# Mutating a minibinder against a polymer-forming cytoskeletal protein

The surface this binder covers is the C-terminal stretch of a polymer-forming cytoskeletal family protein from Bacteriovoracales, mostly β-strand with a short tail. The 93-residue minibinder lays its third strand alongside it, pairing backbone to backbone. Structures and outcomes alike come from computer predictions, and none is measured.

Target: MAEYIEIKQQEFSFFGKGSSITGKFNLRGTTRLSSSVEGELTMTDSSDLTIETEGQFLGTINCHNVEIHGRFSGKINATGKVTIFPSAFVKGELIARSINIGPGASVNINGHTLEK

Starting binder: GPKYEVKAYAYLNKKTDIVNLSVQILEKSKEGDRFVNLNYQSIPLDEVDDYLGNKLVEKIKESNIDKIPEKKKKELLKEAKEKAEEAVKKALQ

In silico complex, binder last:
Amino acid sequence: MAEYIEIKQQEFSFFGKGSSITGKFNLRGTTRLSSSVEGELTMTDSSDLTIETEGQFLGTINCHNVEIHGRFSGKINATGKVTIFPSAFVKGELIARSINIGPGASVNINGHTLEK
Amino acid sequence: GPKYEVKAYAYLNKKTDIVNLSVQILEKSKEGDRFVNLNYQSIPLDEVDDYLGNKLVEKIKESNIDKIPEKKKKELLKEAKEKAEEAVKKALQ
Repeated sequence: MAEYIEIKQQEFSFFGKGSSITGKFNLRGTTRLSSSVEGELTMTDSSDLTIETEGQFLGTINCHNVEIHGRFSGKINATGKVTIFPSAFVKGELIARSINIGPGASVNINGHTLEK
Repeated sequence: GPKYEVKAYAYLNKKTDIVNLSVQILEKSKEGDRFVNLNYQSIPLDEVDDYLGNKLVEKIKESNIDKIPEKKKKELLKEAKEKAEEAVKKALQ
């Protein structure tokens, strides 16, 4: 599993292409995913999470805000906004304060918004 | 008890022959509306009738609607199916 992974200091995380990374991840700071990740990902602060066009996530995400340009399958528990962009493929369950779905996205979800 | 509203919207992407169907159960309150259920599906055109007939209600039941009283839940599910069927029919015209 030799793979280039660039992790910028402080508020940025980046996973390299070409491999699938599996595990439990506790991340902080603005995070962009551009590779294949499987498992449980928890943003431990309120920083934005982005699944980039080349990114894929399978499993559970716990976060504040997330933007999805790539692929997601599983469950998202967001305390803020989930935004699904026209390039995205999303399947599963979404729980958030708000959910926005861009025209053109491939989306197969159930969800609800948080109680006040 | 709480007041609910059912909405459905659909459109056909003619380039991909995908029907996008949004079925929503909203809880109305003084603080605003929230989705008790949002079921959003991108469905190949040749599968949409099967989805409406056999899968939609089951997919909504998989969501967090068990808190709704059973009598009201049955009414909302019937309305959701009817509005989804109407929305798809309009989208395919």

Every mutation is in the binder, and each mutant is built on and compared with the current lead, initially the starting design.

## 1. Leucine 38 to glutamine, glutamine 41 to asparagine

Both positions lie in strand 3. Leu38 rests against target Ile99 and pairs with the Gly111 backbone, while Gln41 hydrogen-bonds to target Asn108 and the Ile109 backbone.

The predicted binding call is a large loss, with no reliable placement on the target. Glutamine brings a polar amide to a greasy contact, and asparagine has less reach than the glutamine it replaces. Either could be responsible.

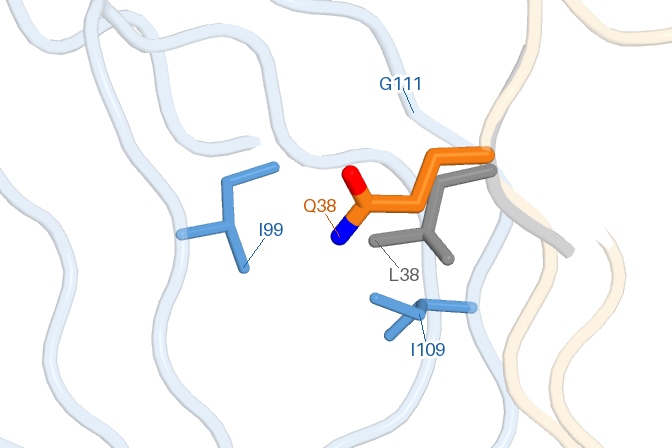
Leucine 38 to glutamine, overlaid on the earlier pose, with the old side chain gray, the new one orange, and target Ile99, Ile109 and Gly111 blue. Throughout, dashed lines are the polar contacts of just the one model drawn; the text follows the consensus of the predictions, so the two can differ.

## 2. Glutamine 41 to phenylalanine

Besides making its two hydrogen bonds, Gln41 lies against target Asn108.

Compared with the current lead, this mutation produces far looser predicted binding, and the docking becomes uncertain. A phenyl ring cannot replace the amide's hydrogen bonds. Together with mutant 1, this suggests the position needs both polarity and reach.

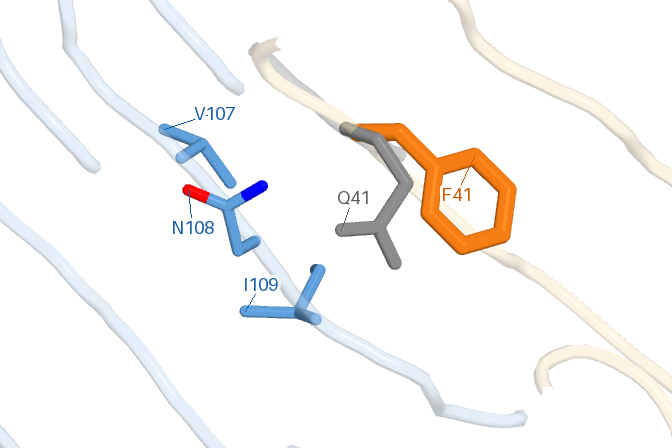
Glutamine 41 to phenylalanine, overlaid near target Val107, Asn108 and Ile109.

## 3. Arginine 34 to lysine, asparagine 39 to lysine

In strand 3, Arg34 leans on target Glu115 and forms a salt bridge with it. Asn39 hydrogen-bonds to target Asn110.

What this pair does to predicted binding is reduce it sharply, leaving no trustworthy complex. Lysine keeps the charge at 34 but lacks arginine's flat, multi-donor head, and at 39 it replaces a compact amide with a long cation. The two effects cannot be separated.

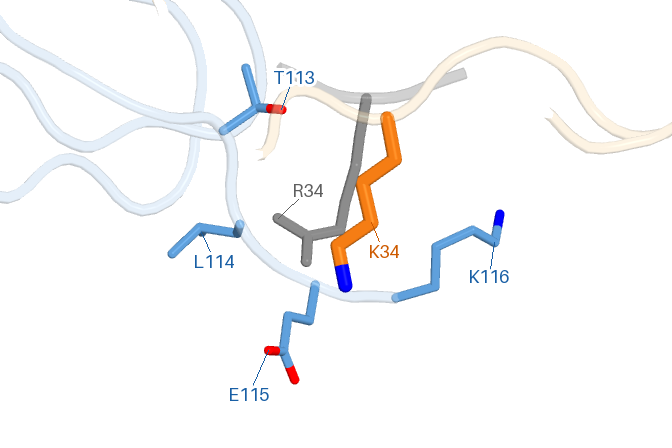
Arginine 34 to lysine, overlaid near target Thr113, Leu114, Glu115 and Lys116.

## 4. Asparagine 20 to isoleucine, serine 42 to asparagine

Asn20, in strand 2, only grazes target Ala105. Ser42, in strand 3, sits against target Ser106 and makes hydrogen bonds with Ala105, Val107 and Asn108.

The computed call is a loss, and the binder's position is no longer well defined. I suspect asparagine is too big for serine's place so near the target backbone, though Ile20 may contribute.

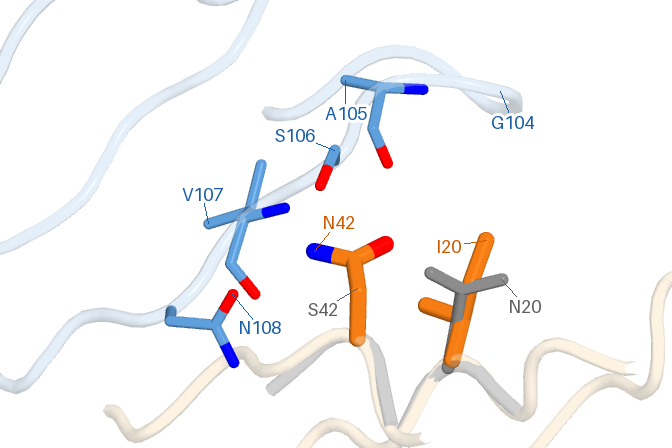
Serine 42 to asparagine and asparagine 20 to isoleucine, overlaid near target Gly104 through Asn108.

## 5. Isoleucine 65 to leucine

Ile65 is a loop residue with no persistent contact with the target.

Against the current lead, leucine produces tighter predicted binding, so this mutant takes over. Leu65 does not engage the target either, and contacts do not explain the gain. Moving the side chain's branch point may help the loop settle near Lys67, the binder's other partner for target Glu115.

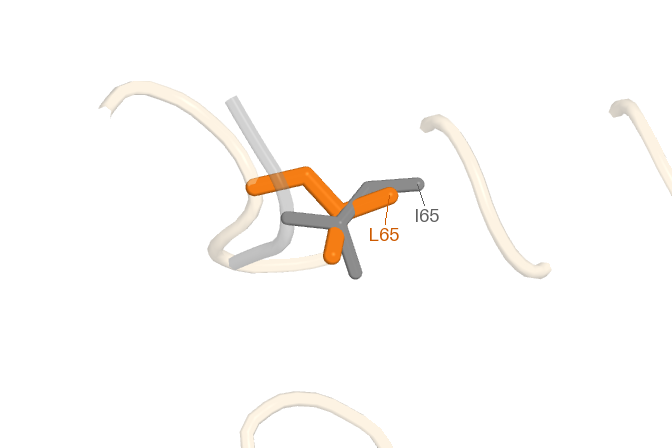
Isoleucine 65 to leucine, with no target residue near enough to draw.

## 6. Tyrosine 11 to valine, tyrosine 40 to phenylalanine

Tyr11, in strand 1, brushes target Pro103 and Gly104. Tyr40, in strand 3, covers target Ile101, Val107 and Ile109 and pairs with the Ile109 backbone.

The modelled effect is to reduce binding greatly, and no convincing arrangement emerges. One mutation removes a ring at the edge of the site and the other a hydroxyl near its center. This mutant alone cannot say which matters.

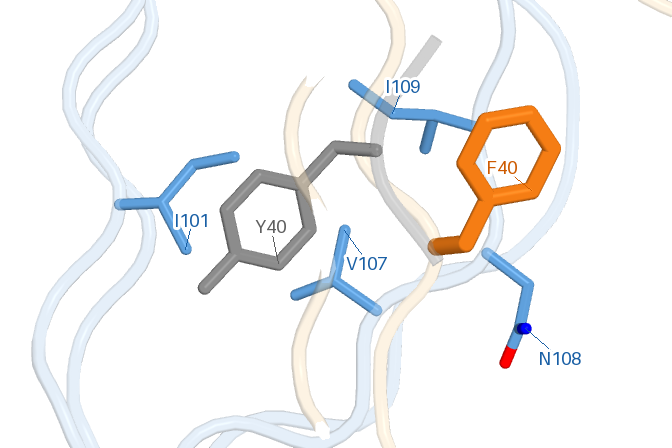
Tyrosine 40 to phenylalanine, overlaid near target Ile101, Val107, Asn108 and Ile109.

## 7. Arginine 34 to leucine, isoleucine 60 to phenylalanine

In the current lead, Arg34 hydrogen-bonds to the target's Thr113 backbone as well as bridging to Glu115. Ile60, in helix 1, skims target Asn110.

The predicted call is a heavy loss, without a dependable binding mode. Leucine can make neither of arginine's polar interactions, and the bulkier Phe60 might also disturb the helix's packing.

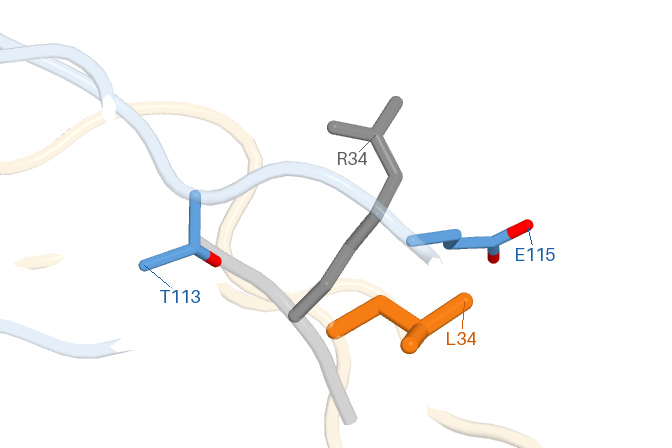
Arginine 34 to leucine, overlaid near target Thr113 and Glu115.

## 8. Glutamate 31 to aspartate, glutamine 41 to phenylalanine

Glu31 sits in a loop with no lasting target contact. Gln41 still bonds to target Asn108 and Ile109.

This combination produces much looser computed binding than the current lead, and the binder cannot be placed with confidence. Phe41 does that alone in mutant 2, so we learn little about Asp31.

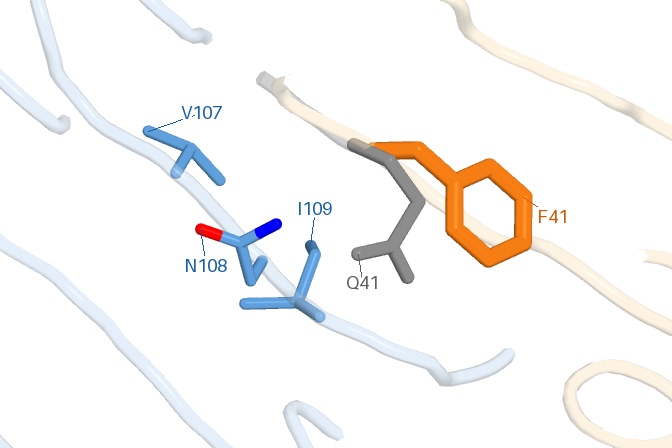
Glutamine 41 to phenylalanine, overlaid beside target Val107, Asn108 and Ile109.

## 9. Leucine 38 to glutamine, tyrosine 40 to leucine

Leu38 and Tyr40 point to the same side of strand 3, where together they cover target Ile99, Ile101, Val107 and Ile109.

These mutations are predicted to reduce binding severely, and the complex is poorly defined. Making one residue polar and the other smaller probably leaves that hydrophobic patch badly covered.

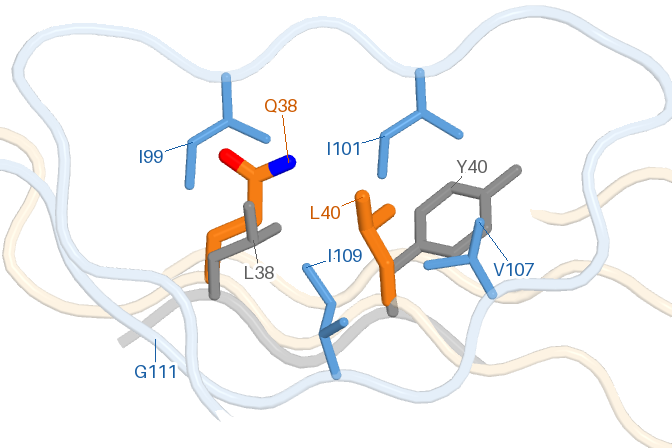
Tyrosine 40 to leucine and leucine 38 to glutamine, overlaid near target Ile99, Ile101, Val107, Ile109 and Gly111.

## 10. Aspartate 17 to glycine, glutamate 31 to histidine

Neither Asp17 in strand 2 nor Glu31 in its loop holds a regular contact with the target.

The modelled call is a gain, and both mutations join Leu65 in the current lead. Neither new residue makes a consistent contact here, so any explanation is indirect. Shedding two negative charges might ease the approach to target Glu115, or the binder's fold may benefit.

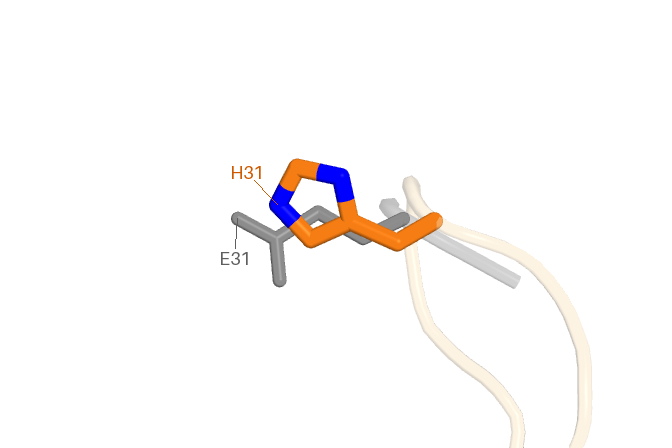
Glutamate 31 to histidine, with no target residue within drawing range.

## 11. Lysine 67 to arginine

From its loop, Lys67 forms a salt bridge with target Glu115.

Relative to the current lead, arginine produces far looser predicted binding, and the docking is unreliable. The charge is unchanged, so charge alone is apparently not enough. A broader head may fit poorly where Arg34 already engages the same glutamate.

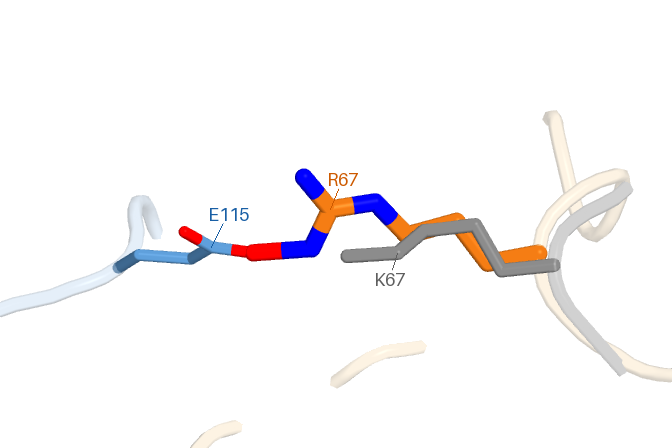
Lysine 67 to arginine, beside target Glu115.

## 12. Arginine 34 to leucine, lysine 67 to phenylalanine

Arg34 and Lys67 supply the binder's two salt bridges to target Glu115.

The computed effect is to reduce binding drastically, with no credible pose. Two hydrophobic side chains offer nothing to a carboxylate, so this end of the interface probably loses its anchor.

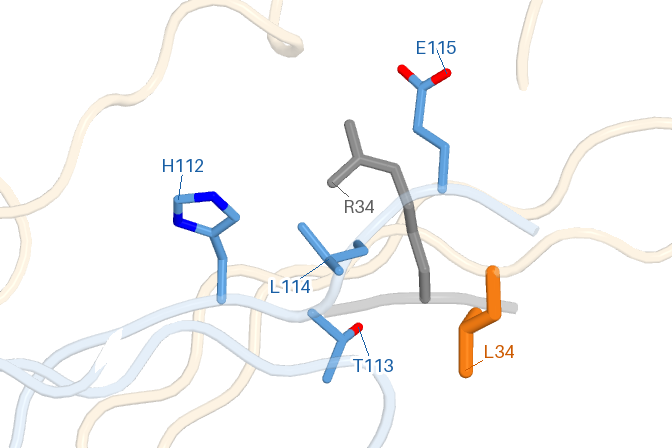
Arginine 34 to leucine, overlaid near target His112 through Glu115.

## 13. Arginine 34 to lysine, serine 42 to tryptophan

These residues hold opposite ends of strand 3: Arg34 at target Thr113 and Glu115, and Ser42 at target Ser106, Val107 and Asn108.

The predicted call is a large loss, and the binder's placement is in doubt. Tryptophan likely crowds the strand pairing, in keeping with mutant 4. However, Lys34 also appears in mutant 3, which fares similarly, so blame remains open.

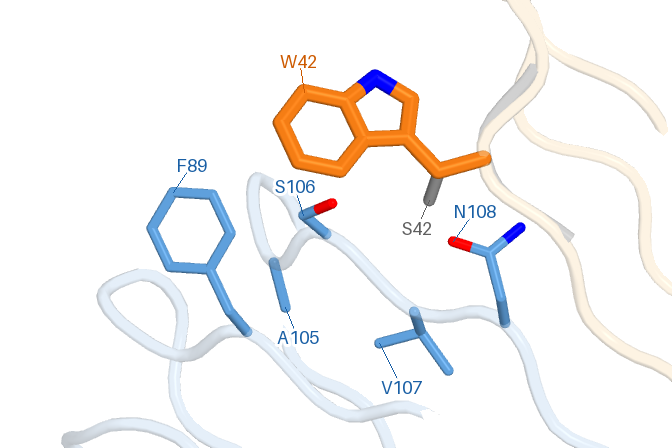
Serine 42 to tryptophan, overlaid near target Phe89 and Ala105 through Asn108.

## 14. Phenylalanine 35 to isoleucine, asparagine 37 to aspartate

In strand 3, Phe35 lies against target Thr113 and bonds to it through its backbone. Asn37 hydrogen-bonds to target Asn110.

The pair produces much looser modelled binding than the current lead. Ile35 keeps the Thr113 contacts, but Asp37 loses the Asn110 bond and merely brushes target Gly111 and His112. The salt bridge from Lys67 to Glu115 also disappears. Aspartate is my suspect, since its side chain cannot donate a hydrogen bond and might distract Lys67, but it is not tested alone.

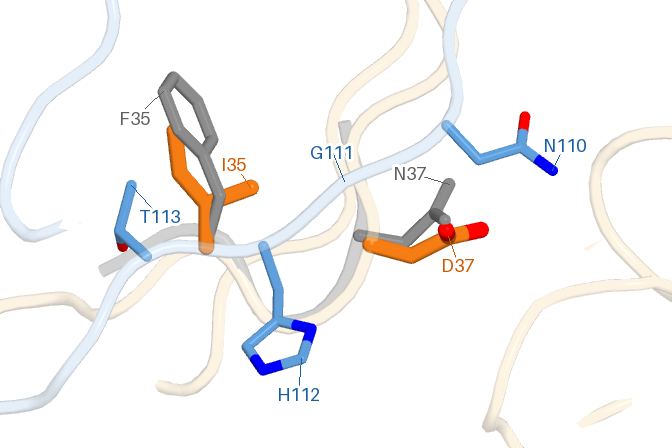
Phenylalanine 35 to isoleucine and asparagine 37 to aspartate, beside target Asn110 through Thr113.

## 15. Arginine 34 to proline, tyrosine 40 to glutamate

Arg34 ties down target Thr113 and Glu115, while Tyr40 shields target Ile101, Val107 and Ile109.

The expected effect on binding is to reduce it steeply, and the prediction settles on no clear complex. Proline removes a salt bridge and suits strands poorly, while glutamate puts a charge against hydrocarbon. Either might suffice.

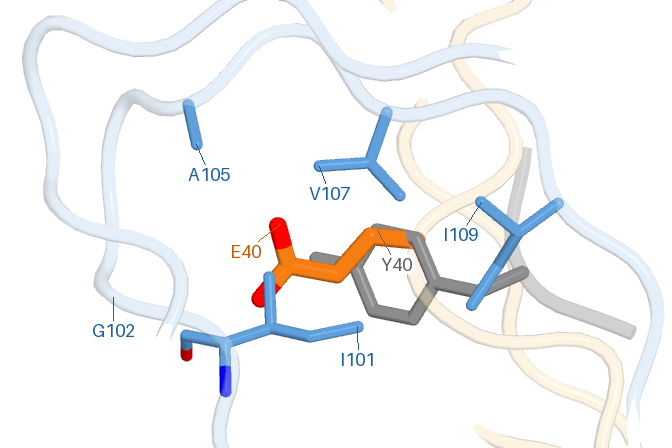
Tyrosine 40 to glutamate, overlaid near target Ile101, Gly102, Ala105, Val107 and Ile109.

## 16. Valine 36 to glutamine, leucine 45 to lysine

Val36, in strand 3, lightly touches target Gly111 and His112. Leu45, in helix 1, has no stable target contact.

The computed call is a gain, and both mutations carry forward into the current lead. Gln36 touches the same residues just as lightly, and Lys45 stays unengaged, but binder Arg34 now also rests against target Thr113. A subtle adjustment of the strand could explain this, though neither mutation can be credited alone.

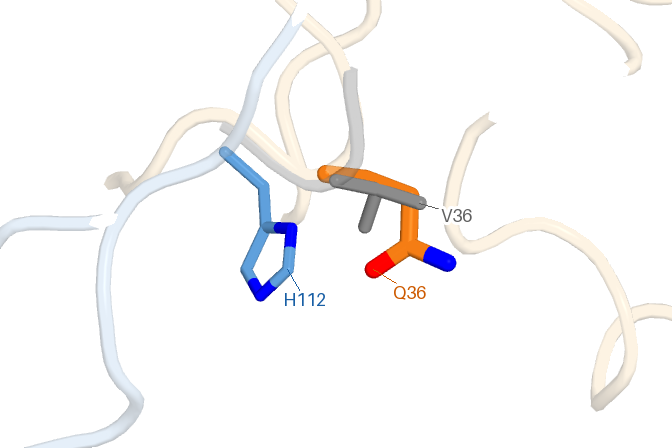
Valine 36 to glutamine, beside target His112.

## 17. Leucine 38 to phenylalanine, tyrosine 40 to phenylalanine

Leu38 still meets target Ile99, and Tyr40 still covers target Ile101, Val107 and Ile109.

Compared with the current lead, the two phenylalanines produce far looser predicted binding and no secure placement. Both are hydrophobic, so greasiness alone seems insufficient. The culprit could be extra bulk at 38 or the missing hydroxyl at 40.

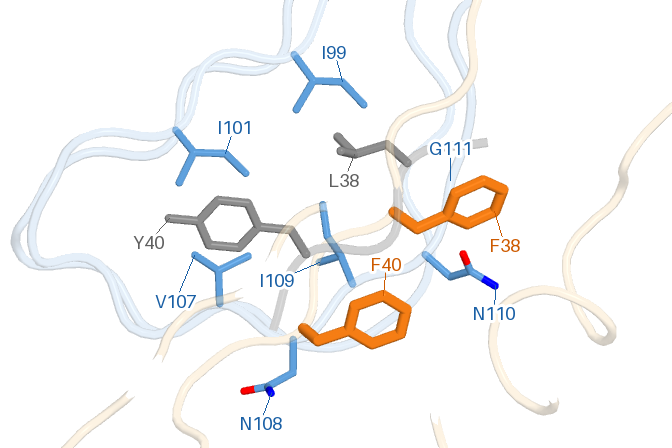
Tyrosine 40 and leucine 38 to phenylalanine, overlaid near target Ile99, Ile101 and Val107 through Gly111.

## 18. Tyrosine 40 to phenylalanine

This removes only the hydroxyl from the ring that covers target Ile101, Val107 and Ile109.

What it does to predicted binding is reduce it greatly. The binder adopts a different pose, in which Phe40 has no sustained target contact. This mutation could therefore account for mutants 6 and 17 by itself. Tyr40 shows no side-chain hydrogen bond to the target, so the contacts leave the hydroxyl's importance unexplained.

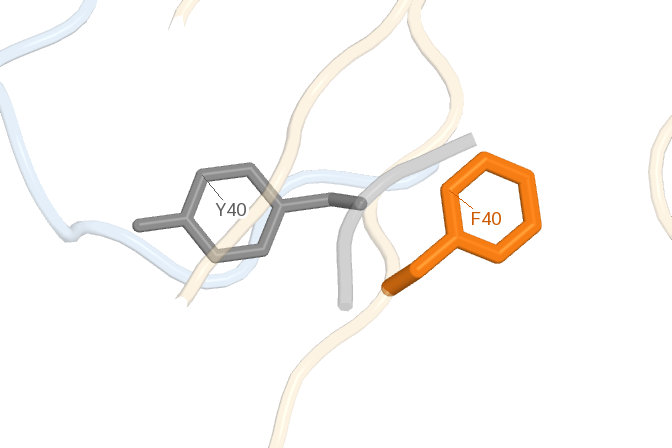
Tyrosine 40 to phenylalanine, with the old binder overlaid on the new pose and no target residue near enough to draw.

## The final design and what the target wants

The best design overall is mutant 16, which carries Gly17, His31, Gln36, Lys45 and Leu65. Its interface is confidently modelled, and it is predicted to bind far better than the starting design.

Final binder: GPKYEVKAYAYLNKKTGIVNLSVQILEKSKHGDRFQNLNYQSIPKDEVDDYLGNKLVEKIKESNLDKIPEKKKKELLKEAKEKAEEAVKKALQ

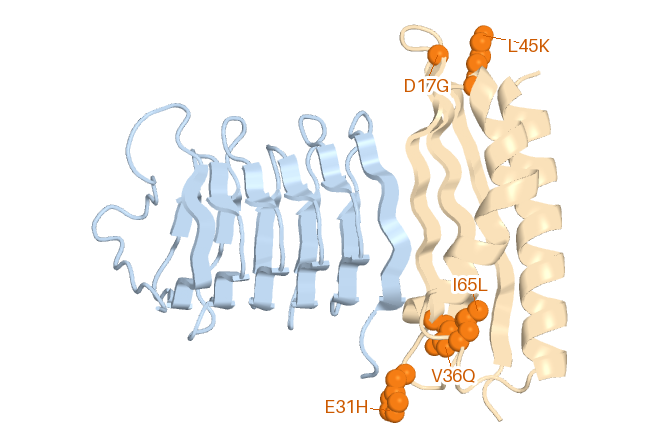
The final complex, with the target pale blue, the binder pale orange, and side chains that differ from the start as orange spheres.

The predictions favor a binder strand that pairs with the backbone of target Val107, Ile109, Gly111 and Thr113. Over the target's hydrophobic patch, they favor leucine at 38 and specifically tyrosine at 40. Along the polar stretch, they favor asparagines at 37 and 39 for Asn110, a long amide at 41 for Asn108, and a small serine at 42. Target Glu115 is best served by Arg34 and Lys67 together. The evidence is firmest for 40, 41 and 67, which are each mutated alone.

The predicted gains all come from positions with little or no target contact, although in the final model the His31 backbone does hydrogen-bond to target Lys116. Binder Glu27 lies close to the like-charged target Glu115, and relieving that remains untested.

The things to avoid, by these predictions, are polar or charged groups on the hydrophobic patch, bulk at 42, and loss of the hydrogen-bonding amides or salt bridges. Even conservative swaps at the main contacts, such as tyrosine to phenylalanine or lysine to arginine, fare badly.